Editing a nanobody against a VapC family toxin

A phenylalanine, the first of a neighbouring pair in a helix, marked this site on a VapC family toxin from a Candidatus Woesearchaeota archaeon. Around it, hydrophobic side chains mingled with charged ones. None of these nanobodies was made or assayed, so every structure and outcome here was computed.

Target: MSGIAFIDASIFLEVFFDDAKAEECEKFLKSLGADEKIGYTSDFLIYACIIAIENRFKGPKKLENALIFFKNCPNLTVLRPRWDELHYAIQVIKSEKLDFDDSLVVACMKSNGITKLASLDRHFDKVRGIERVLK

Starting nanobody, numbered sequentially: EVQLVESGGGLVQPGGSLRLSCAASGFIFKFRIMAWFRQAPGKEREFVAESLFNEVLEYGASVVGRFTMSRDDSKNTVYLQMNSLRAEDTAVYYCAATRIFSLGDDYRYWGQGTLVTVSS

The two are predicted to dock like this:
């Protein structure tokens, strides 16, 4: 897959937990840094991953391993939503009937001109202007 | 087919140094946890070191400060620099890799090992 994509927490967590689509998600993440592939995510999604790991595993070792993964994931830019994106996410909740976290993903993507979303969450399929990849 | 091949073992005097190599083929190991283990005669396999990317995640307590793990993703090779060797470091050293990066740490692939003997 070439070009620019926003990466949802579900892609990272699929790999971290070795779930059903882990190999497909890992292949996508490995493609970052290859010719012309650039990935974006957001700090709040990294925190969501950390919380999910903490709920699954005891002790800090697995948290440290995940942070090392994020630090070293090639060609991954971590965005930080601002007040404008937070407020826009509320409008996305109203118009698309997504929860806040998913709506903030949409807001971040639109604010940065990103149209491709790597996510296992089918709720994004109804959102106009977003092409979900890794279905 | 996935293969891990260790090399660099041999006979060394106490206080000496050796550098082990493990060449991987059949996969790109950049996103995998790579590790070194060792097994001395009559003992259970002991963890030595593990890394992800170019960062060491952990060293075994018996080797910390003396051994340094590194990797070269462009050559699909990991290294173990062993300094200040002791008789207790005598063992067969194994390279291992996870199937994918996961927090479960399931080492699926193992090399055949390389013997390190530390004696005067």
């Amino acid at each position: 897959m070439s070009g620019i994509a926003f990466i949802d927490a579900s892609i990272f967590l699929e790999v971290f937990f070795d779930d059903a689509k882990a190999e497909e998600c890992e292949k996508f993440l490995k493609s970052l840094g290859a010719d012309e592939k650039i990935g974006y995510t957001s700090d709040f999604l990294i925190y969501a991953c950390i919380i999910a790991i903490e709920n699954r595993f005891k002790g800090p070792k697995k948290l440290e391993n995940a942070l090392i993964f994020f630090k070293n994931c090639p060609n991954l830019t971590v965005l930080r939503p601002r007040w404008d994106e937070l407020h826009y996410a509320i409008q996305v909740i109203k118009s698309e009937k997504l929860d806040f976290d998913d709506s903030l993903v949409v807001a971040c993507m639109k604010s940065n001109g990103i149209t491709k979303l790597a996510s296992l969450d089918r709720h994004f399929d109804k959102v106009r202007g977003i092409e979900r990849v890794l279905k | 087919e996935v293969q891990l091949v260790e090399s660099g073992g041999g006979l060394v005097q106490p206080g000496g140094s050796l550098r082990l190599s493990c060449a991987a083929s059949g996969f790109i190991f950049k996103f995998r946890i790579m590790a070194w283990f060792r097994q001395a005669p009559g003992k259970e396999r002991e963890f030595v070191a593990e890394s992800l990317f170019n960062e060491v995640l952990e060293y075994g307590a018996s080797v910390v400060g003396r051994f340094t793990m590194s990797r070269d993703d462009s050559k699909n090779t990991v290294y173990l620099q062993m300094n200040s060797l002791r008789a207790e470091d005598t063992a067969v050293y194994y390279c291992a890799a996870t199937r994918i990066f996961s927090l479960g740490d399931d080492y699926r692939y193992w090399g055949q090992g390389t013997l390190v003997t530390v004696s005067s």

At the outset, the binder's Phe31 and Phe53 leaned on target Phe69, while its Leu103 sat in a pocket formed by target Phe16, Ile53, Phe57 and Lys62. Each candidate was built on the incumbent, the best design so far.

The Lys30Tyr/Glu55Arg/Ile100Ala/Leu103Ser variant did essentially nothing to predicted binding, and the incumbent stayed. Ser103 left the pocket and Ala100 lost contact, but in a shifted pose Tyr30 hydrogen-bonded to the target's Asn72 backbone and Arg55 paired with its Glu64. Gains may have offset losses.

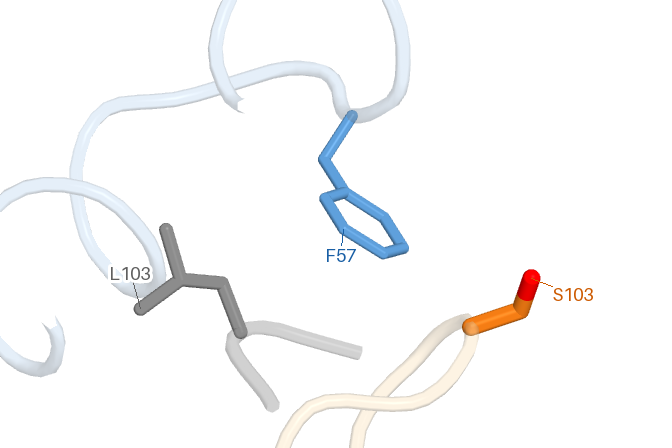
Leu103Ser near target Phe57, with the old binder overlaid on the new pose, the old side chain gray, the new orange and target residues blue. The close-ups each come from a single predicted structure, whose polar contacts are dashed; the text counts only contacts that most of the models share.

With Phe53His/Ser102Trp engineered in, the target was predicted to find the binder a far looser partner. Phe53 had rested against target Phe69 and Asn72, while Ser102 had only grazed the surface. The candidate could not be placed reliably, so contacts offered no explanation.

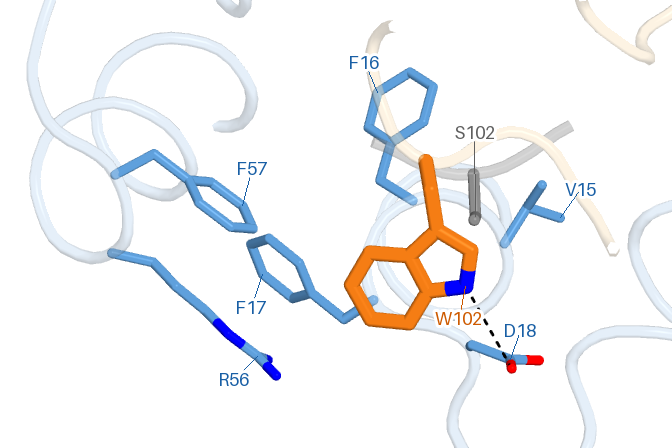
Ser102Trp near target Phe16, Asp18 and Phe57.

Grafting Ile28Thr/Lys30Met onto the incumbent improved its modelled grip, and both edits were carried forward. Thr28 made no lasting contact, but Met30 settled against target Lys30 and Pro74, which the old lysine had at most brushed. An uncharged chain plausibly suited a neighbourhood that was already positive.

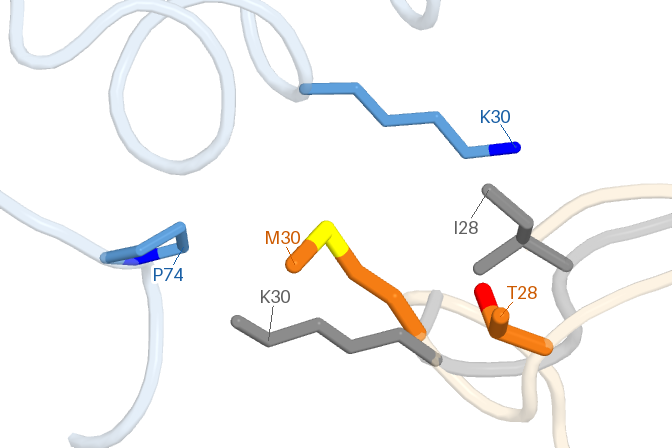
Lys30Met and Ile28Thr near target Lys30 and Pro74.

Swapping in Phe31Lys/Arg99His left a much weaker predicted binder. The pose moved, and Lys31 traded the ring's contacts with target Leu29, Lys30, Phe69 and Pro74 for salt bridges to Asp18 and Glu26. His99 lost the arginine's bridges to target Asp18 and Glu23. The new charge pairs apparently could not compensate.

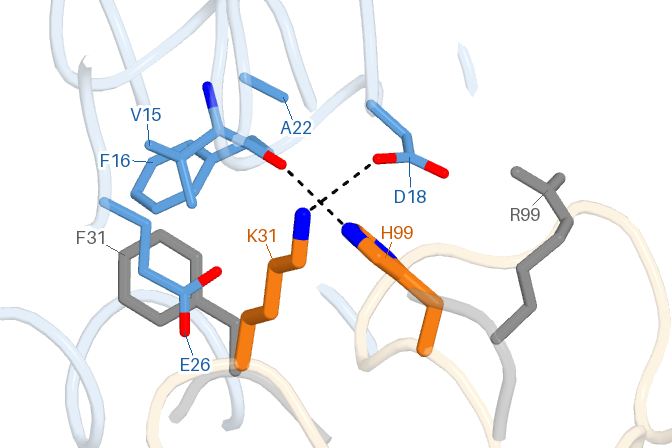
Phe31Lys and Arg99His near target Asp18 and Glu26, with the old binder overlaid on the new pose.

What Phe31Ile/Leu52Tyr/Phe53Ser/Ile100Tyr did to computed binding was weaken it sharply. Tyr52 still touched target Phe69, but Ile31 and Ser53 no longer reached it. Hydrogen bonds from Ser53 to target Asn72 and Tyr100 to target Asp18 seemed poor payment for that lost aromatic cover.

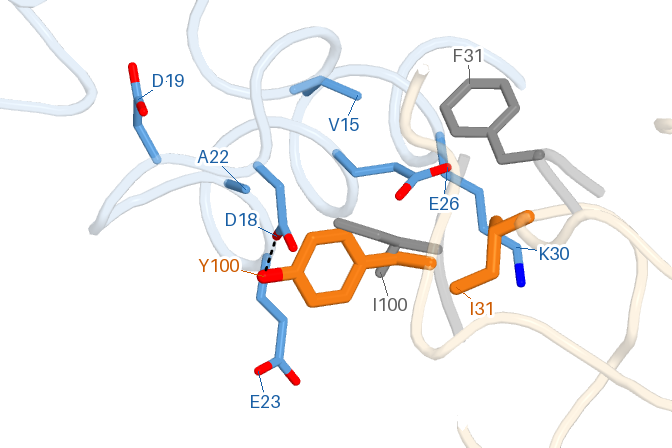
Ile100Tyr and Phe31Ile near target Asp18, Glu26 and Lys30.

The Phe101Pro/Ser102Leu variant reduced predicted binding. Leu102 took over the contacts Phe101 had made with target Phe16 and Phe69, but the backbone hydrogen bond to target Glu26 vanished, consistent with proline having no amide hydrogen. Several CDR2 contacts went too.

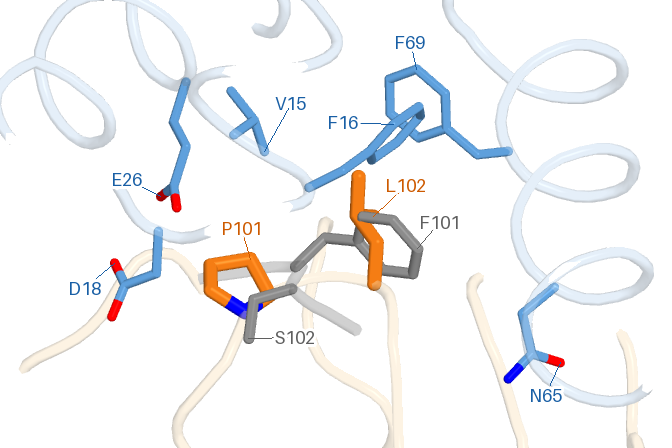
Phe101Pro and Ser102Leu near target Phe16, Glu26 and Phe69.

With Phe101Leu/Ser102Pro/Leu103Glu/Arg108Glu, the target was expected to find the binder a tighter partner, and this candidate became the incumbent. The pose shifted, and Leu101 took the pocket formerly held by Leu103. Pro102 made a backbone hydrogen bond to target Lys62, and Glu103 paired with target Arg56, although Glu108 sat near the like-charged target Asp18. The binder's Thr28 and Arg32 now engaged target Glu26. Filling the pocket while answering the positive charge beside it probably helped, but no edit was isolated.

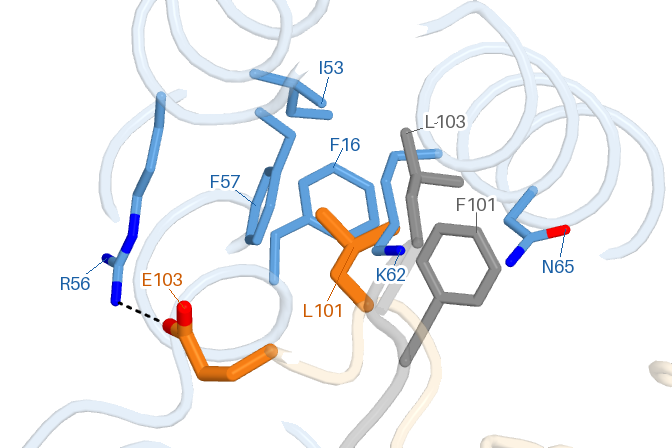
Phe101Leu and Leu103Glu near target Phe16, Arg56 and Phe57, with the old binder overlaid on the new pose.

Grafting on Leu101Lys/Pro102Phe greatly loosened the modelled grip. Lys101 turned out of the pocket toward target Asp18, and Phe102 moved in instead. Thr28 lost target Glu26 and Leu52 lost target Asn65, suggesting that a filled pocket was insufficient if the rearrangement cost contacts elsewhere.

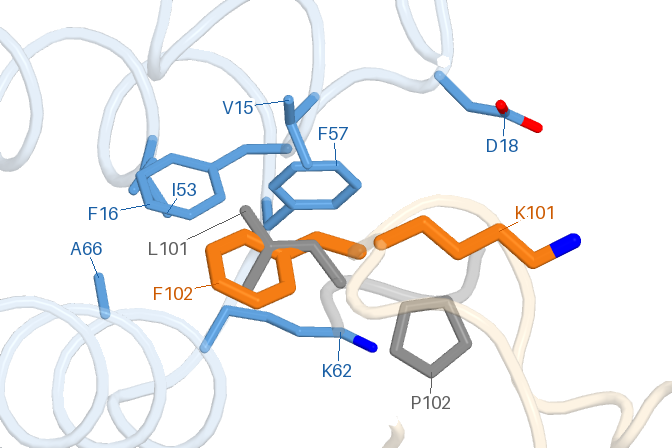
Pro102Phe and Leu101Lys near target Phe16, Asp18 and Phe57.

Swapping in Glu55Val/Val56Ile left a binder predicted to be about equally good, and the incumbent stood. Val55 kept target Ile68 but surrendered the salt bridge to Lys71 and hydrogen bond to Asn72, which were perhaps worth little. Position 56 stayed clear of the target.

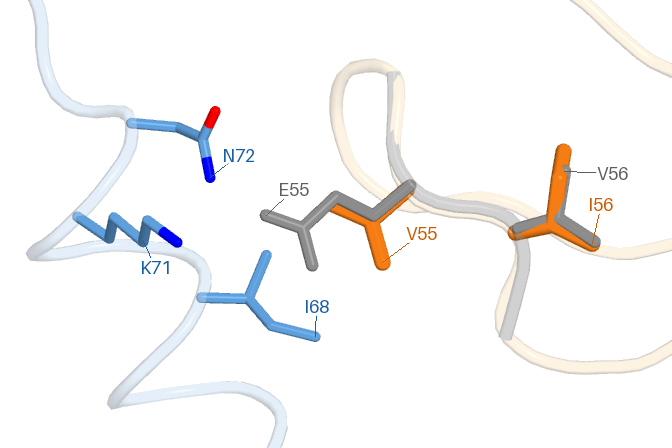
Glu55Val and Val56Ile near target Ile68, Lys71 and Asn72.

The predicted effect of Met30Trp/Leu101Val/Pro102Ser/Glu103Thr was to weaken binding greatly. Trp30 added target Leu29, Val101 still occupied the pocket, and Ser102 kept the backbone bond. However, Thr103 could not pair with target Arg56, and Thr28 let go of target Glu26. Those losses, or a floppier loop without proline, may have been responsible.

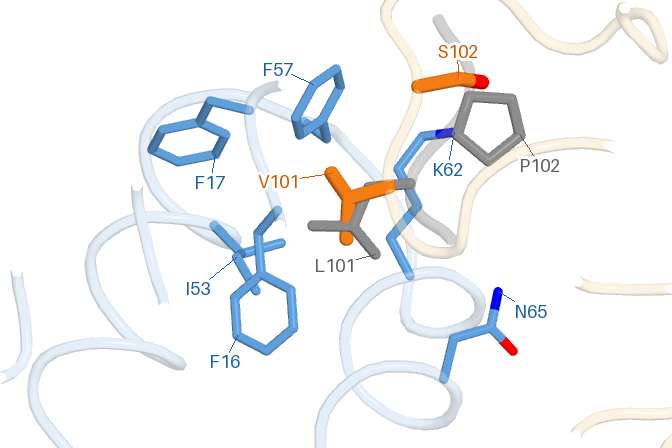
Leu101Val and Pro102Ser near target Phe16, Phe57 and Lys62.

The Phe31Asn/Phe53Ile variant reduced computed binding severely. Asn31 hydrogen-bonded to target Glu26 but abandoned Leu29, Lys30 and Phe69, while Ile53 lost target Ile68. Met30 moved onto the vacated hydrophobic patch, apparently an inadequate substitute for the rings.

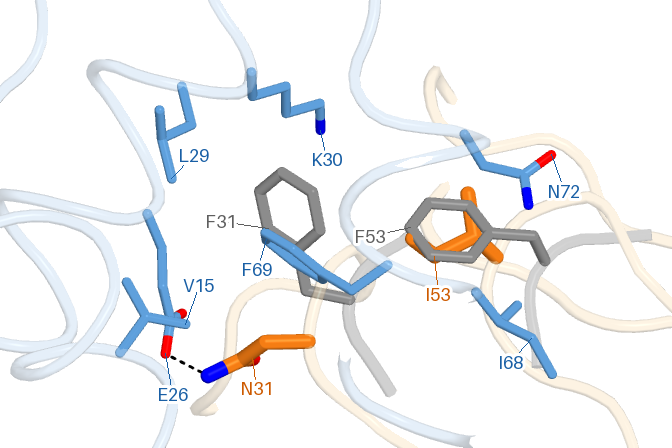
Phe31Asn and Phe53Ile near target Glu26, Ile68 and Phe69.

With Phe31Met/Arg32Gly/Leu52Asn/Leu101Val built in, the target was predicted to find a much looser partner. In a displaced pose, Met31 held nothing steadily and Gly32 forfeited the salt bridge to target Glu26. Asn52 stayed by target Asn65 and Ile68, and Val101 retained the pocket, so the CDR1 losses looked the likelier cause.

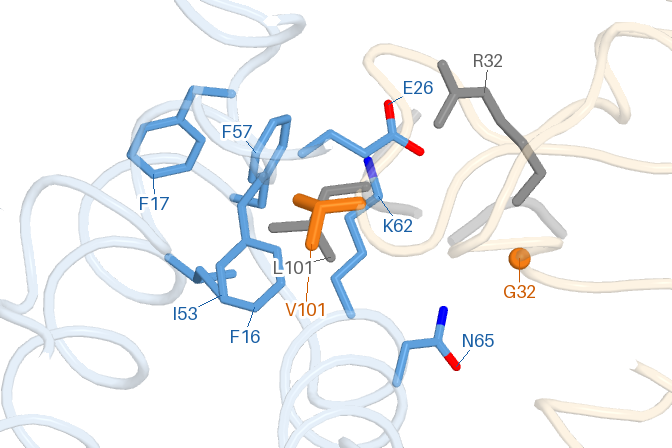
Leu101Val and Arg32Gly near target Phe16, Glu26 and Phe57.

Grafting on Thr28Gly/Ile100Arg loosened the predicted grip considerably. Gly28 lost the hydrogen bond to target Glu26. Arg100 left target Asn65 and Phe69 for salt bridges with Asp18, Glu23 and Glu26. The pose changed and Leu101 lost target Ile53 and Phe57, as though the acidic patch had drawn the loop partly out of the pocket.

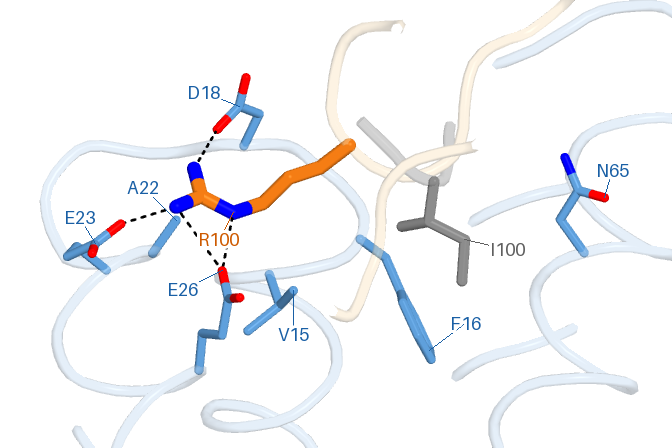
Ile100Arg near target Asp18, Glu23 and Glu26.

Swapping in Met30Glu/Arg99Thr/Leu101Phe/Glu103Pro left a far weaker binder in the model. Phe101 extended the pocket contacts to target Asn65 and Ala66, but Glu30 lost target Pro74, and Thr99 and Pro103 gave up the salt bridges to target Asp18 and Arg56. Pro102's backbone bond also disappeared. Broader pocket contact seemingly could not replace these anchors.

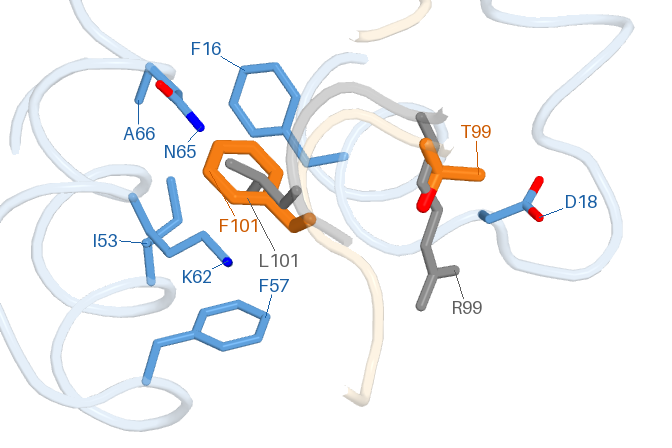
Leu101Phe and Arg99Thr near target Phe16, Asp18 and Phe57.

What Phe53Thr/Leu57Trp/Ile100Leu/Leu101Asn did to predicted binding was weaken it drastically. Phe53 and Ile100 had covered target Phe69, Leu57 had been peripheral, and Leu101 had filled the pocket. Polar residues at 53 and 101 were natural suspects, but no dependable pose emerged to confirm it.

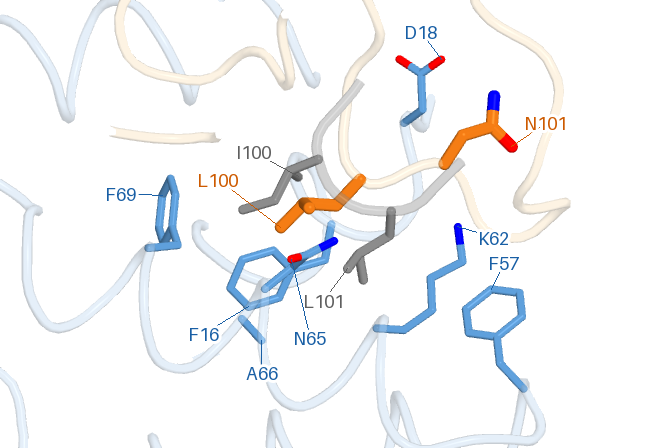
Ile100Leu and Leu101Asn near target Phe16, Phe57 and Phe69.

The Glu55Val/Ile100Val variant did essentially nothing to expected binding, so the incumbent remained. Val100 preserved the contact with target Phe69 and backbone bond to Asn65, and added Phe16. Val55 again shed its polar contacts without evident cost.

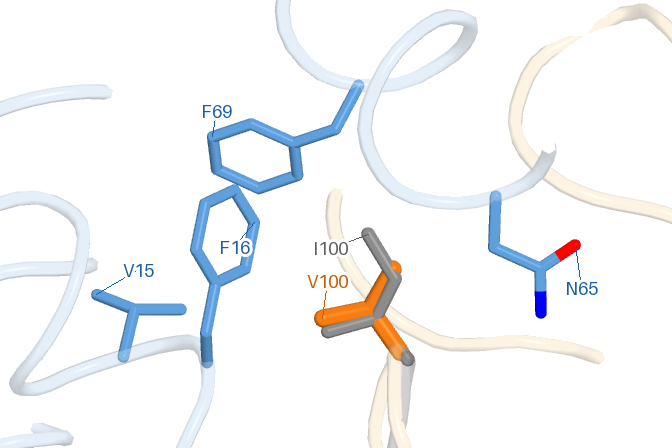
Ile100Val near target Phe16, Asn65 and Phe69.

The best design therefore carried Ile28Thr/Lys30Met/Phe101Leu/Ser102Pro/Leu103Glu/Arg108Glu. It was predicted to bind far better than the start, with moderate confidence in its interface.

Final nanobody: EVQLVESGGGLVQPGGSLRLSCAASGFTFMFRIMAWFRQAPGKEREFVAESLFNEVLEYGASVVGRFTMSRDDSKNTVYLQMNSLRAEDTAVYYCAATRILPEGDDYEYWGQGTLVTVSS

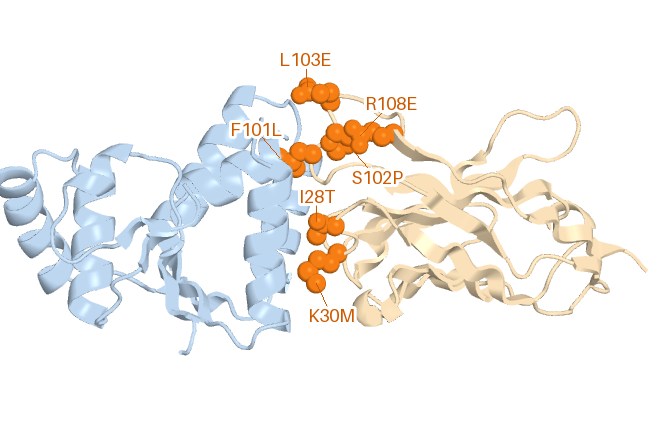
The whole final complex, with the target pale blue, the binder pale orange and side chains differing from the start as orange spheres.

The predictions favored hydrophobic cover on two parts of this target. Around its Phe69, they preferred binder phenylalanines at 31 and 53, with isoleucine or valine at 100. Every candidate replacing either ring fared far worse, though always alongside other edits. In the target's Phe16 pocket, they favored Leu101, followed by Pro102 against target Lys62 and an acid at 103 facing target Arg56.

At the margins, they favored uncharged Met30 by target Lys30 and Pro74, Thr28 and Arg32 at target Glu26, and Arg99 at target Asp18, while positions 55 and 56 appeared tolerant. They argued against trading hydrophobic anchors for positive side chains that reached toward the target's acidic patch, and against enlarging the pocket residue while giving up the surrounding polar contacts.